The target is a phosphatidylglycerol/phosphatidylinositol transfer protein from Agaricales.

Target sequence: MKFTALFSLLSVAATVTAQNIALSFPTANATVTAGQNTTVQVSFPNSLTSVQHVSLVISLASCGQANECPSSAYETLGTPMYVGGFDPQYHESALPPYQNFSVQIPEGTAEGTNLLTVAHFMLLGASFVPILDFSNATVYATSA

Starting binder: DQEIIKKGLEKSLKILERIFKKGRFTVAYKILFYKGIDELEEKVNLDEDTKKIIARIRKLLEKYKN

Predicted starting complex, target first:
Amino acid sequence: MKFTALFSLLSVAATVTAQNIALSFPTANATVTAGQNTTVQVSFPNSLTSVQHVSLVISLASCGQANECPSSAYETLGTPMYVGGFDPQYHESALPPYQNFSVQIPEGTAEGTNLLTVAHFMLLGASFVPILDFSNATVYATSA
Amino acid sequence: DQEIIKKGLEKSLKILERIFKKGRFTVAYKILFYKGIDELEEKVNLDEDTKKIIARIRKLLEKYKN
């Protein structure tokens, strides 16, 4: 009975070590302008488990004429606006580490709802468990 | 632990296969995975089963050069 509880606690600790990136900005339905830069803030909450941040992609996909983005928009990265590393840092002591990215909204971006997706590849913990993680927000694109 | 790494890679492979089936694979997604797999192979002495999963991921990434 006590050993069973220890295994259950260990399992919960393992699931807690599976961390997600958080997209702090833009917020859902924020307005972005084709051809102009916007700030994307990506946070990574601290945990007891070490993380190797390997790569990050920030991309934009059109949702067409629908008010809600179709599943196909969530299943692709779309047009990349950033491809590179991820090095979140502390800035304010009360906030988790984050990195700001200044990305240009493509000039050909379709007006209306678009899905902004952040894709993150990391190696989690001392065992270097490979994790592919996504965070996204709908944004409204306007013409310049 | 090799088993945890293998399970993580199997989940990643299933995601890639679904994306390929939908025809929405991009070069940015290739870069994301190549960097991740290269770093993993550098840091960990992987067993043969895990190396086979990596080989399948690499073949899938190379099949679509766009």

Every structure and outcome here is a computed prediction, not a laboratory measurement.

## Mutant 1

The binder changes from F to I at position 20, a first-helix site with no lasting hold on the target. The resulting sequence is predicted to bind far more tightly, and the change is kept. I20 also stays off the target, although binder L40 now reaches target P130. The benefit may be indirect, perhaps through the binder's internal packing.

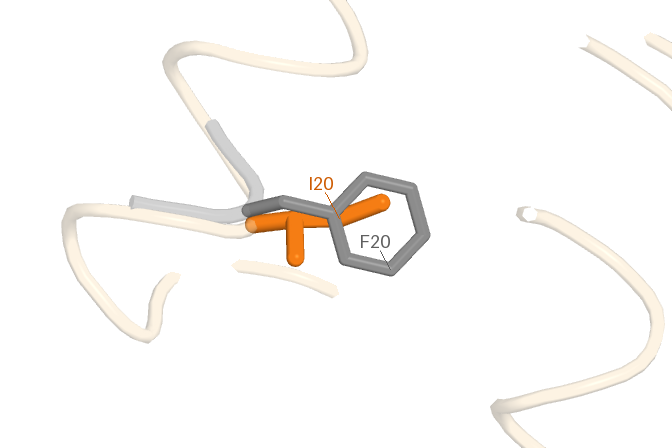
F to I at position 20, with the old side chain gray and the new one orange; target residues, blue in close-ups, are too distant to appear. Dashes in these pictures mark polar contacts in a single prediction; the description keeps to bonds found in a majority of the models.

## Mutant 2

The change is Y to M at position 29, in the second helix, where tyrosine touches target L77 and F134 and hydrogen-bonds to the E75 backbone. Modelled with the target, this variant appears a much weaker binder, and tyrosine stays. Methionine retains only L77. It cannot replace the hydroxyl's hydrogen bond, on which this version of the interface may depend.

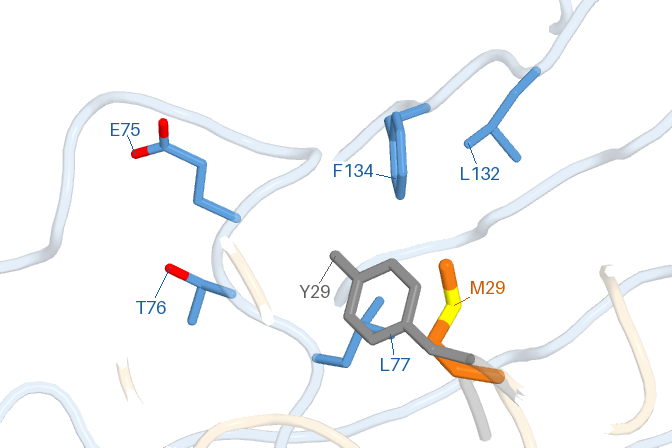
Y to M at position 29, with target E75, L77 and F134.

## Mutant 3

Next comes S to I at position 12, where the first helix only grazes target L132. Predicted binding improves, and the change is carried forward. Isoleucine meets target F121, P130, I131 and L132, probably filling a hydrophobic space for which serine is too small and polar.

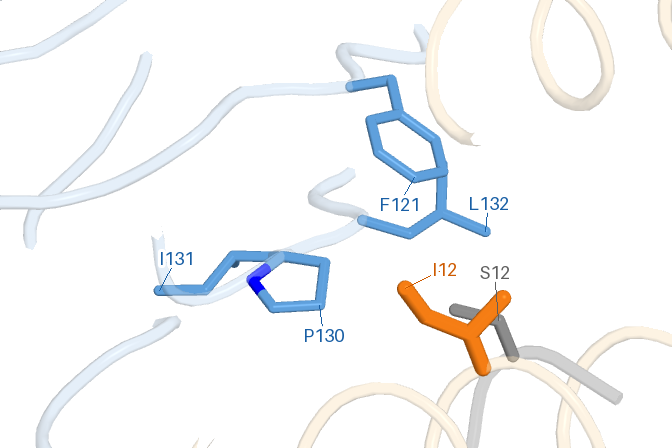
S to I at position 12, with target F121, P130, I131 and L132.

## Mutant 4

This mutant combines K to V at position 7, clear of the target, with V to Y at position 44, a loop site resting on target F128. It is expected to grip far less tightly and is dropped. Y44 still meets F128 and V7 meets nothing, so the contacts neither explain the loss nor single out either change.

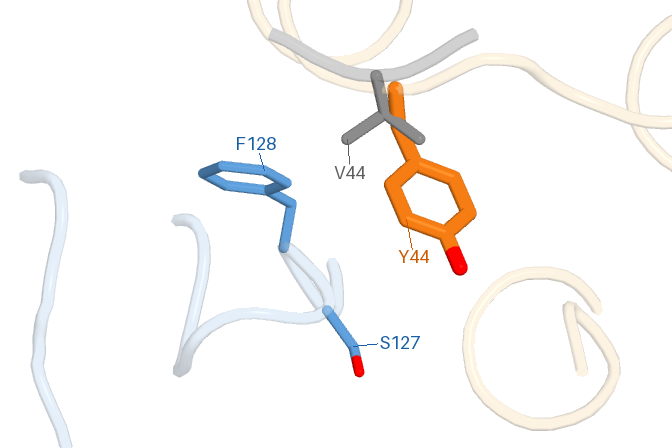
V to Y at position 44, with target S127 and F128.

## Mutant 5

The change is I to A at position 19, where the first helix leans on target Y74 and L77. The variant is a worse predicted binder than the best design so far, so isoleucine remains. Alanine reaches neither residue, and contacts gained elsewhere apparently cannot make up for the missing hydrophobic bulk.

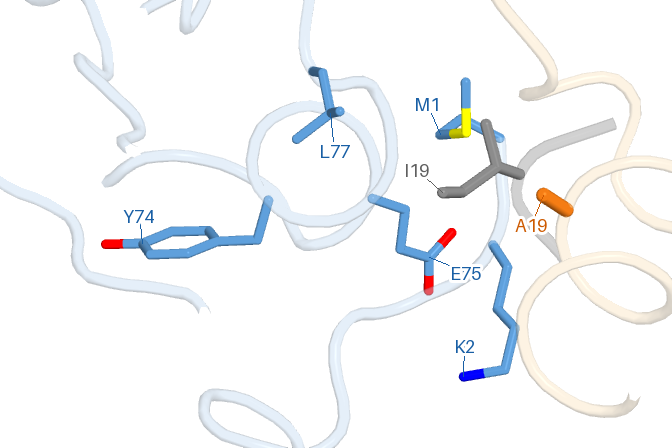
I to A at position 19, with target Y74, E75 and L77.

## Mutant 6

Two changes come together: G to N at position 8 and R to Q at position 24. The glycine brushes target P130, and the arginine, in a loop, brushes E75 and T76. The new sequence is predicted to bind more tightly, and both changes are kept.

N8 lies against target V129 and P130. Q24 contacts T76 and L77 and hydrogen-bonds to the backbone of L77 and G78, a role that suits its amide. Binder Y29 also gains target S59. Either change, or both, could account for the improvement.

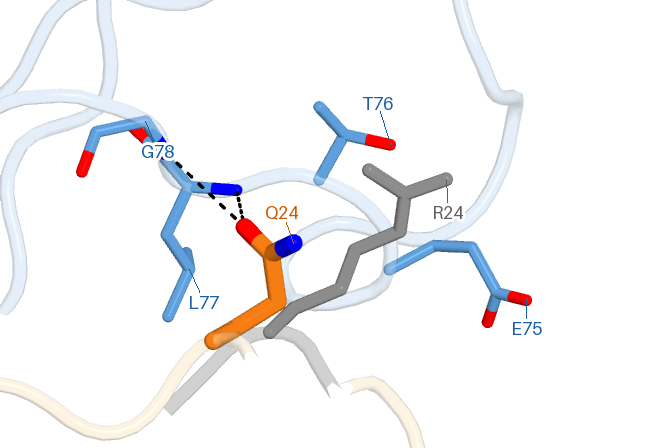
R to Q at position 24, with target E75, T76, L77 and G78.

## Mutant 7

The change is K to P at position 22, where lysine forms a salt bridge with target E75. In the model this variant is a much weaker binder, and it is discarded. The bridge disappears, binder I15 and R18 lose target Y74, and Q24 loses its bond to L77. Proline probably distorts the end of the helix as well as removing the charge.

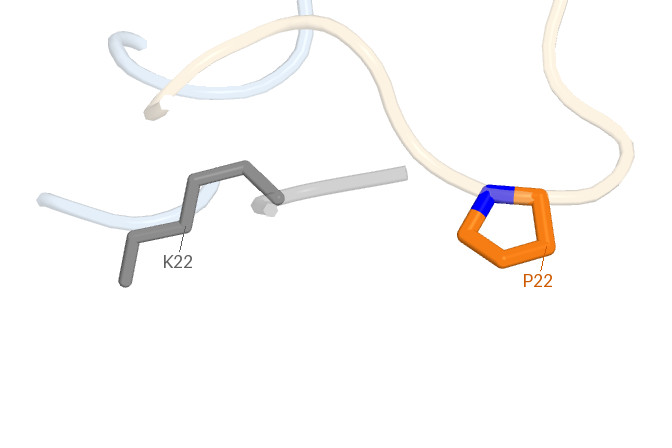
K to P at position 22, with the old binder laid onto the new pose and no target residue near enough to draw.

## Mutant 8

Y to M at position 29 is paired with N to D at position 45, a loop site off the interface. Tyrosine now touches target V57 and L77 and hydrogen-bonds to S59. Predicted binding stays about where it was, and neither change is adopted. M29 meets V57, L77 and A119, while D45 meets nothing. The bridge from binder K22 to target E75 lapses, so it seems dispensable here.

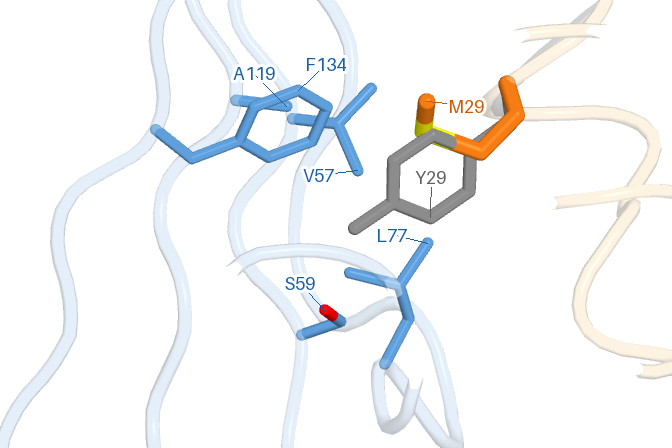
Y to M at position 29, with target V57, S59, L77 and A119.

## Mutant 9

N to D at position 45 is now made alone, replacing an asparagine with no target partner. This form is expected to grip about as tightly and is not kept. The added charge finds no partner either, which likely explains its small effect.

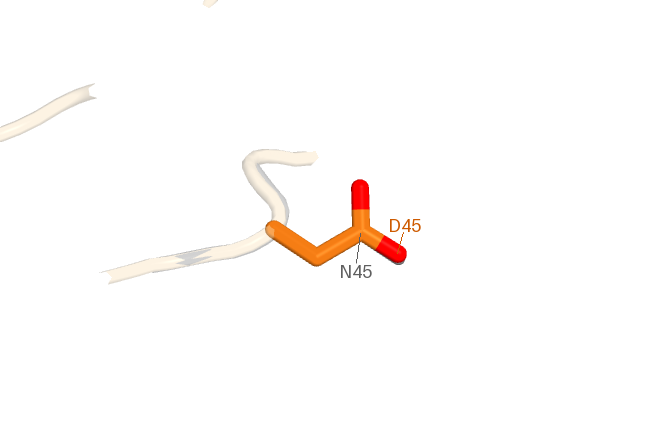
N to D at position 45, with no target residue within range.

## Mutant 10

The change is Y to E at position 34, a second-helix site that does not engage the target. The variant is computed to bind about as well as the best design so far, which stands. Glutamate also stays clear, suggesting that the interface is indifferent to this swap of ring for charge.

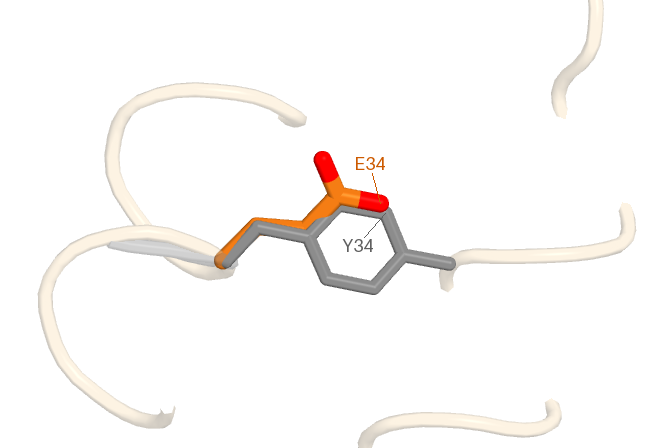
Y to E at position 34, with no target residue nearby.

## Mutant 11

The change is I to M at position 4, where the first helix touches target V129. The sequence is predicted to bind with similar tightness, and isoleucine stays. Methionine keeps the contact, so either hydrophobic side chain seems adequate.

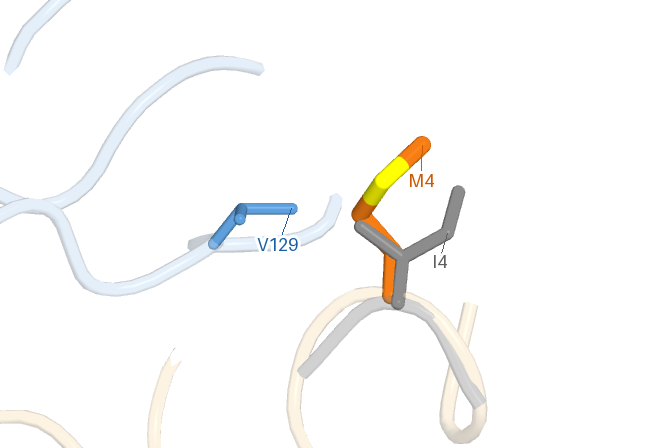
I to M at position 4, with target V129.

## Mutant 12

D to E at position 49 alters a third-helix residue outside the interface. The modelled variant seems no different as a binder and is set aside. Glutamate preserves the charge and, though longer, still does not engage the target.

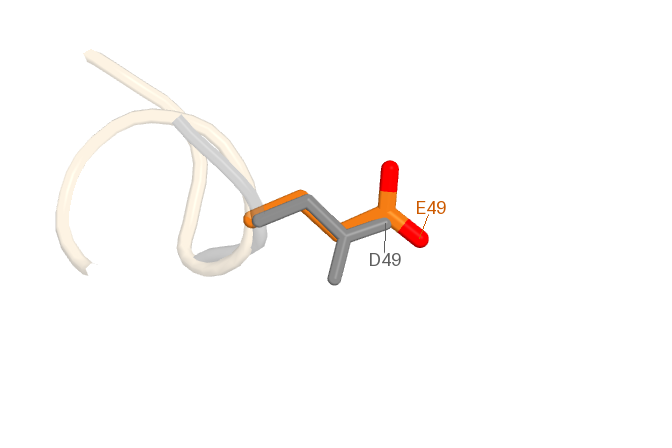
D to E at position 49, with no target residue close by.

## Mutant 13

Y to M at position 29 is made alone, again replacing the tyrosine beside target V57, S59 and L77. Predicted binding is essentially unchanged, and tyrosine is retained. As in mutant 8, methionine meets V57, L77 and A119, and binder K22 loses its bridge. The same change is costly in mutant 2, so the residues since introduced at positions 8, 12 and 24 may make the interface less reliant on tyrosine.

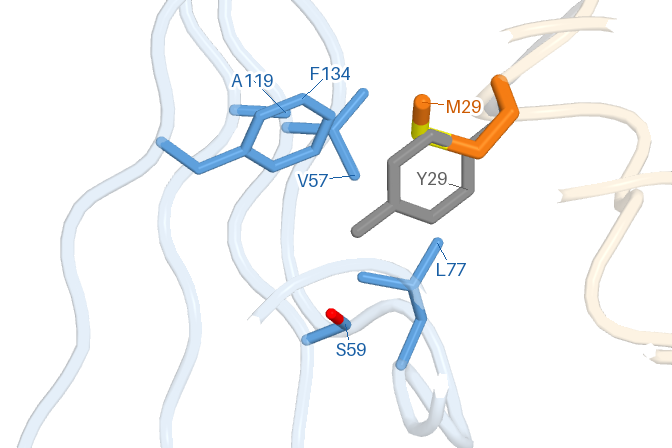
Y to M at position 29, with target V57, L77, A119 and F134.

## Mutant 14

The second helix takes I to T at position 31 and K to L at position 35, sites touching target V83 and S55 respectively. This form is expected to hold on about as tightly, and neither change is kept. Both contacts survive, suggesting some tolerance for different chemistry at these sites.

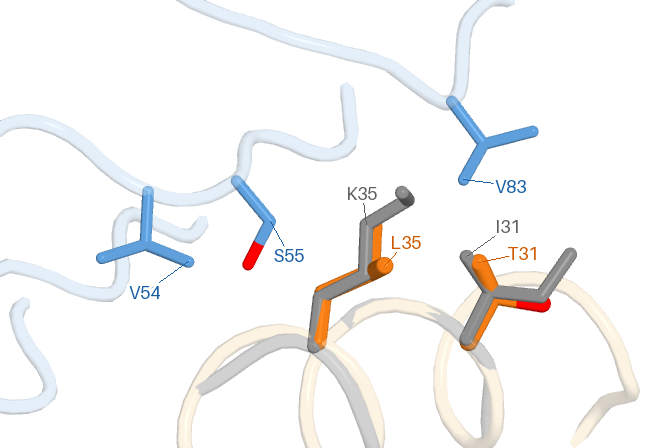
I to T at position 31 and K to L at position 35, with target V54, S55 and V83.

## Mutant 15

The change is A to K at position 55 of the binder, a third-helix site without target contacts. The variant is predicted to match the best design so far, which stays in place. Lysine gains no partner, and binder L32 loses target F121 at no evident cost.

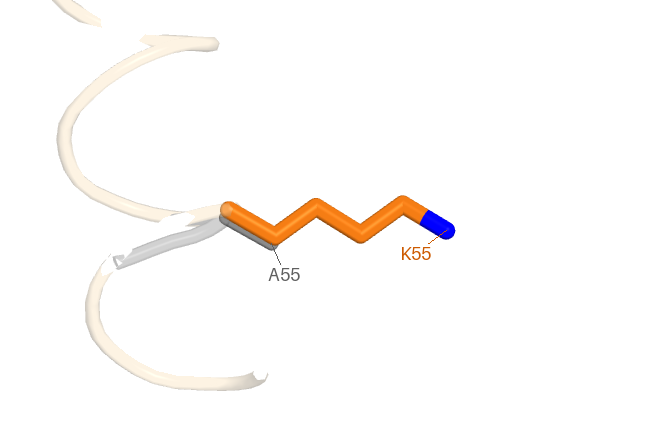
A to K at position 55, with no target residue in reach.

## Mutant 16

I to V at position 5 accompanies G to W at position 36. The isoleucine touches target P130, while the second-helix glycine skims V54, S55, F121 and L123. The sequence is predicted to bind far more loosely and is dropped.

V5 meets target V129 and P130. W36 spreads across V54, F121, L123 and P130 to L132, and hydrogen-bonds to the M122 backbone. However, binder I12 loses F121 and L132, and I15 loses L132. The large ring plausibly crowds out the first helix, though its effect is not separated from that of V5.

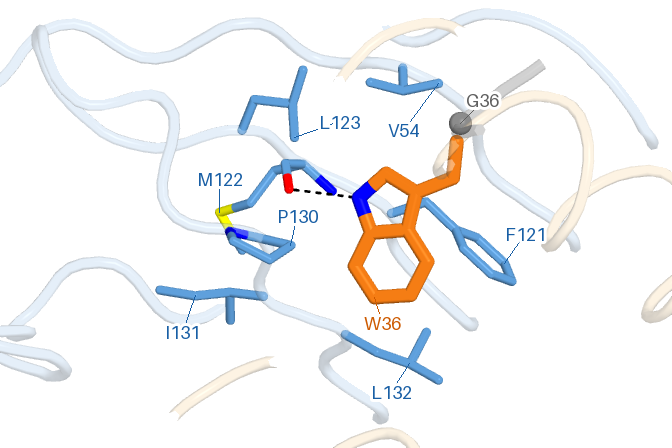
G to W at position 36, with target V54, F121, M122, L123 and L132.

## Mutant 17

The change is I to V at position 19, where isoleucine spans target Y74 and L77. The modelled variant appears a weaker binder and is not kept. Valine reaches only Y74, and binder Q24 loses its backbone hydrogen bonds to the target. As with alanine, a shorter side chain seems unable to support this patch.

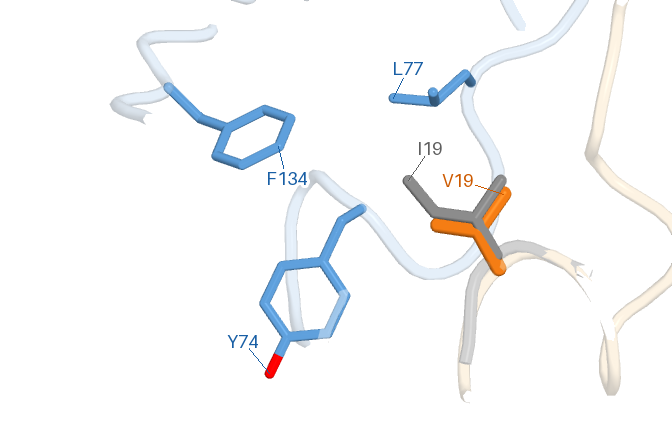
I to V at position 19, with target Y74, L77 and F134.

## Mutant 18

Q to R at position 24 is combined with A to M at position 28. Glutamine bonds to the backbone of target L77 and G78, and alanine sits against V57, P80 and V83. Predicted binding worsens, and both changes are dropped. R24 only grazes T76, and M28 loses V57. Lost hydrogen bonds, crowding by methionine, or both could be responsible.

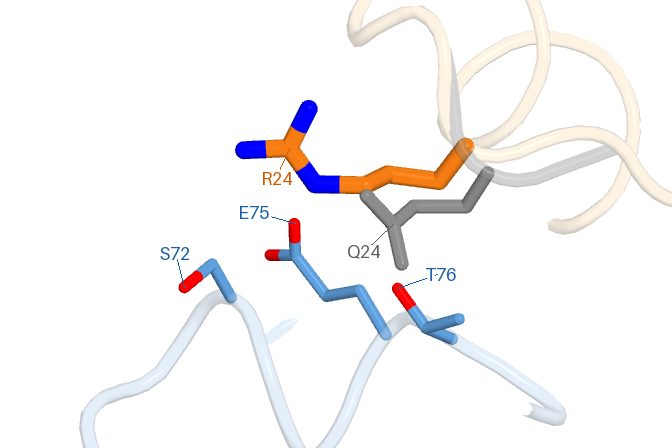
Q to R at position 24, with target S72, E75 and T76 and the old binder laid onto the new pose.

## What the predictions favor

The best design overall is mutant 6, carrying N8, I12, I20 and Q24. It has a confidently modelled interface and is predicted to bind far better than the starting binder.

Final binder: DQEIIKKNLEKILKILERIIKKGQFTVAYKILFYKGIDELEEKVNLDEDTKKIIARIRKLLEKYKN

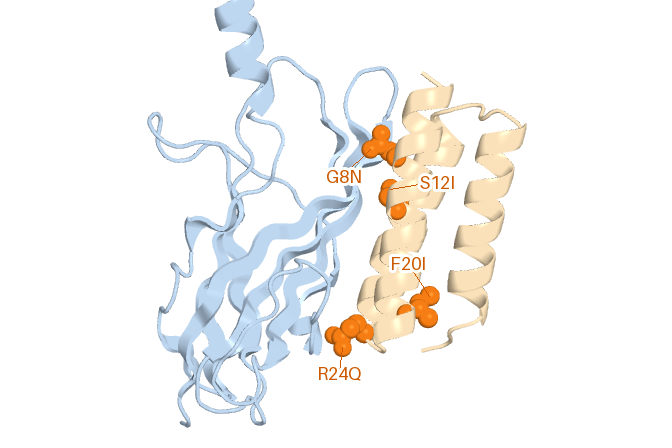
The final complex, with the target pale blue, the binder pale orange and the changed side chains as orange spheres.

The predictions favor hydrophobic coverage of the target's strands. Binder I12 covers F121, P130 and L132, while L32, never varied, lies across S55 to V57, A119 and F121. Position 19 needs isoleucine's reach to span Y74 and L77. Isoleucine is also preferred to phenylalanine at position 20, without touching the target.

Polar contacts complete the interface. Q24, favored together with N8, bonds to the target's loop backbone, and R18 and K22 pair with E75. Tyrosine is the safer choice at position 29, since methionine is tolerated only in the later design.

The models argue against shortening residue 19 or placing proline at 22. Bulk at 28, 36 or 44 is also suspect, although each is tested only alongside another change.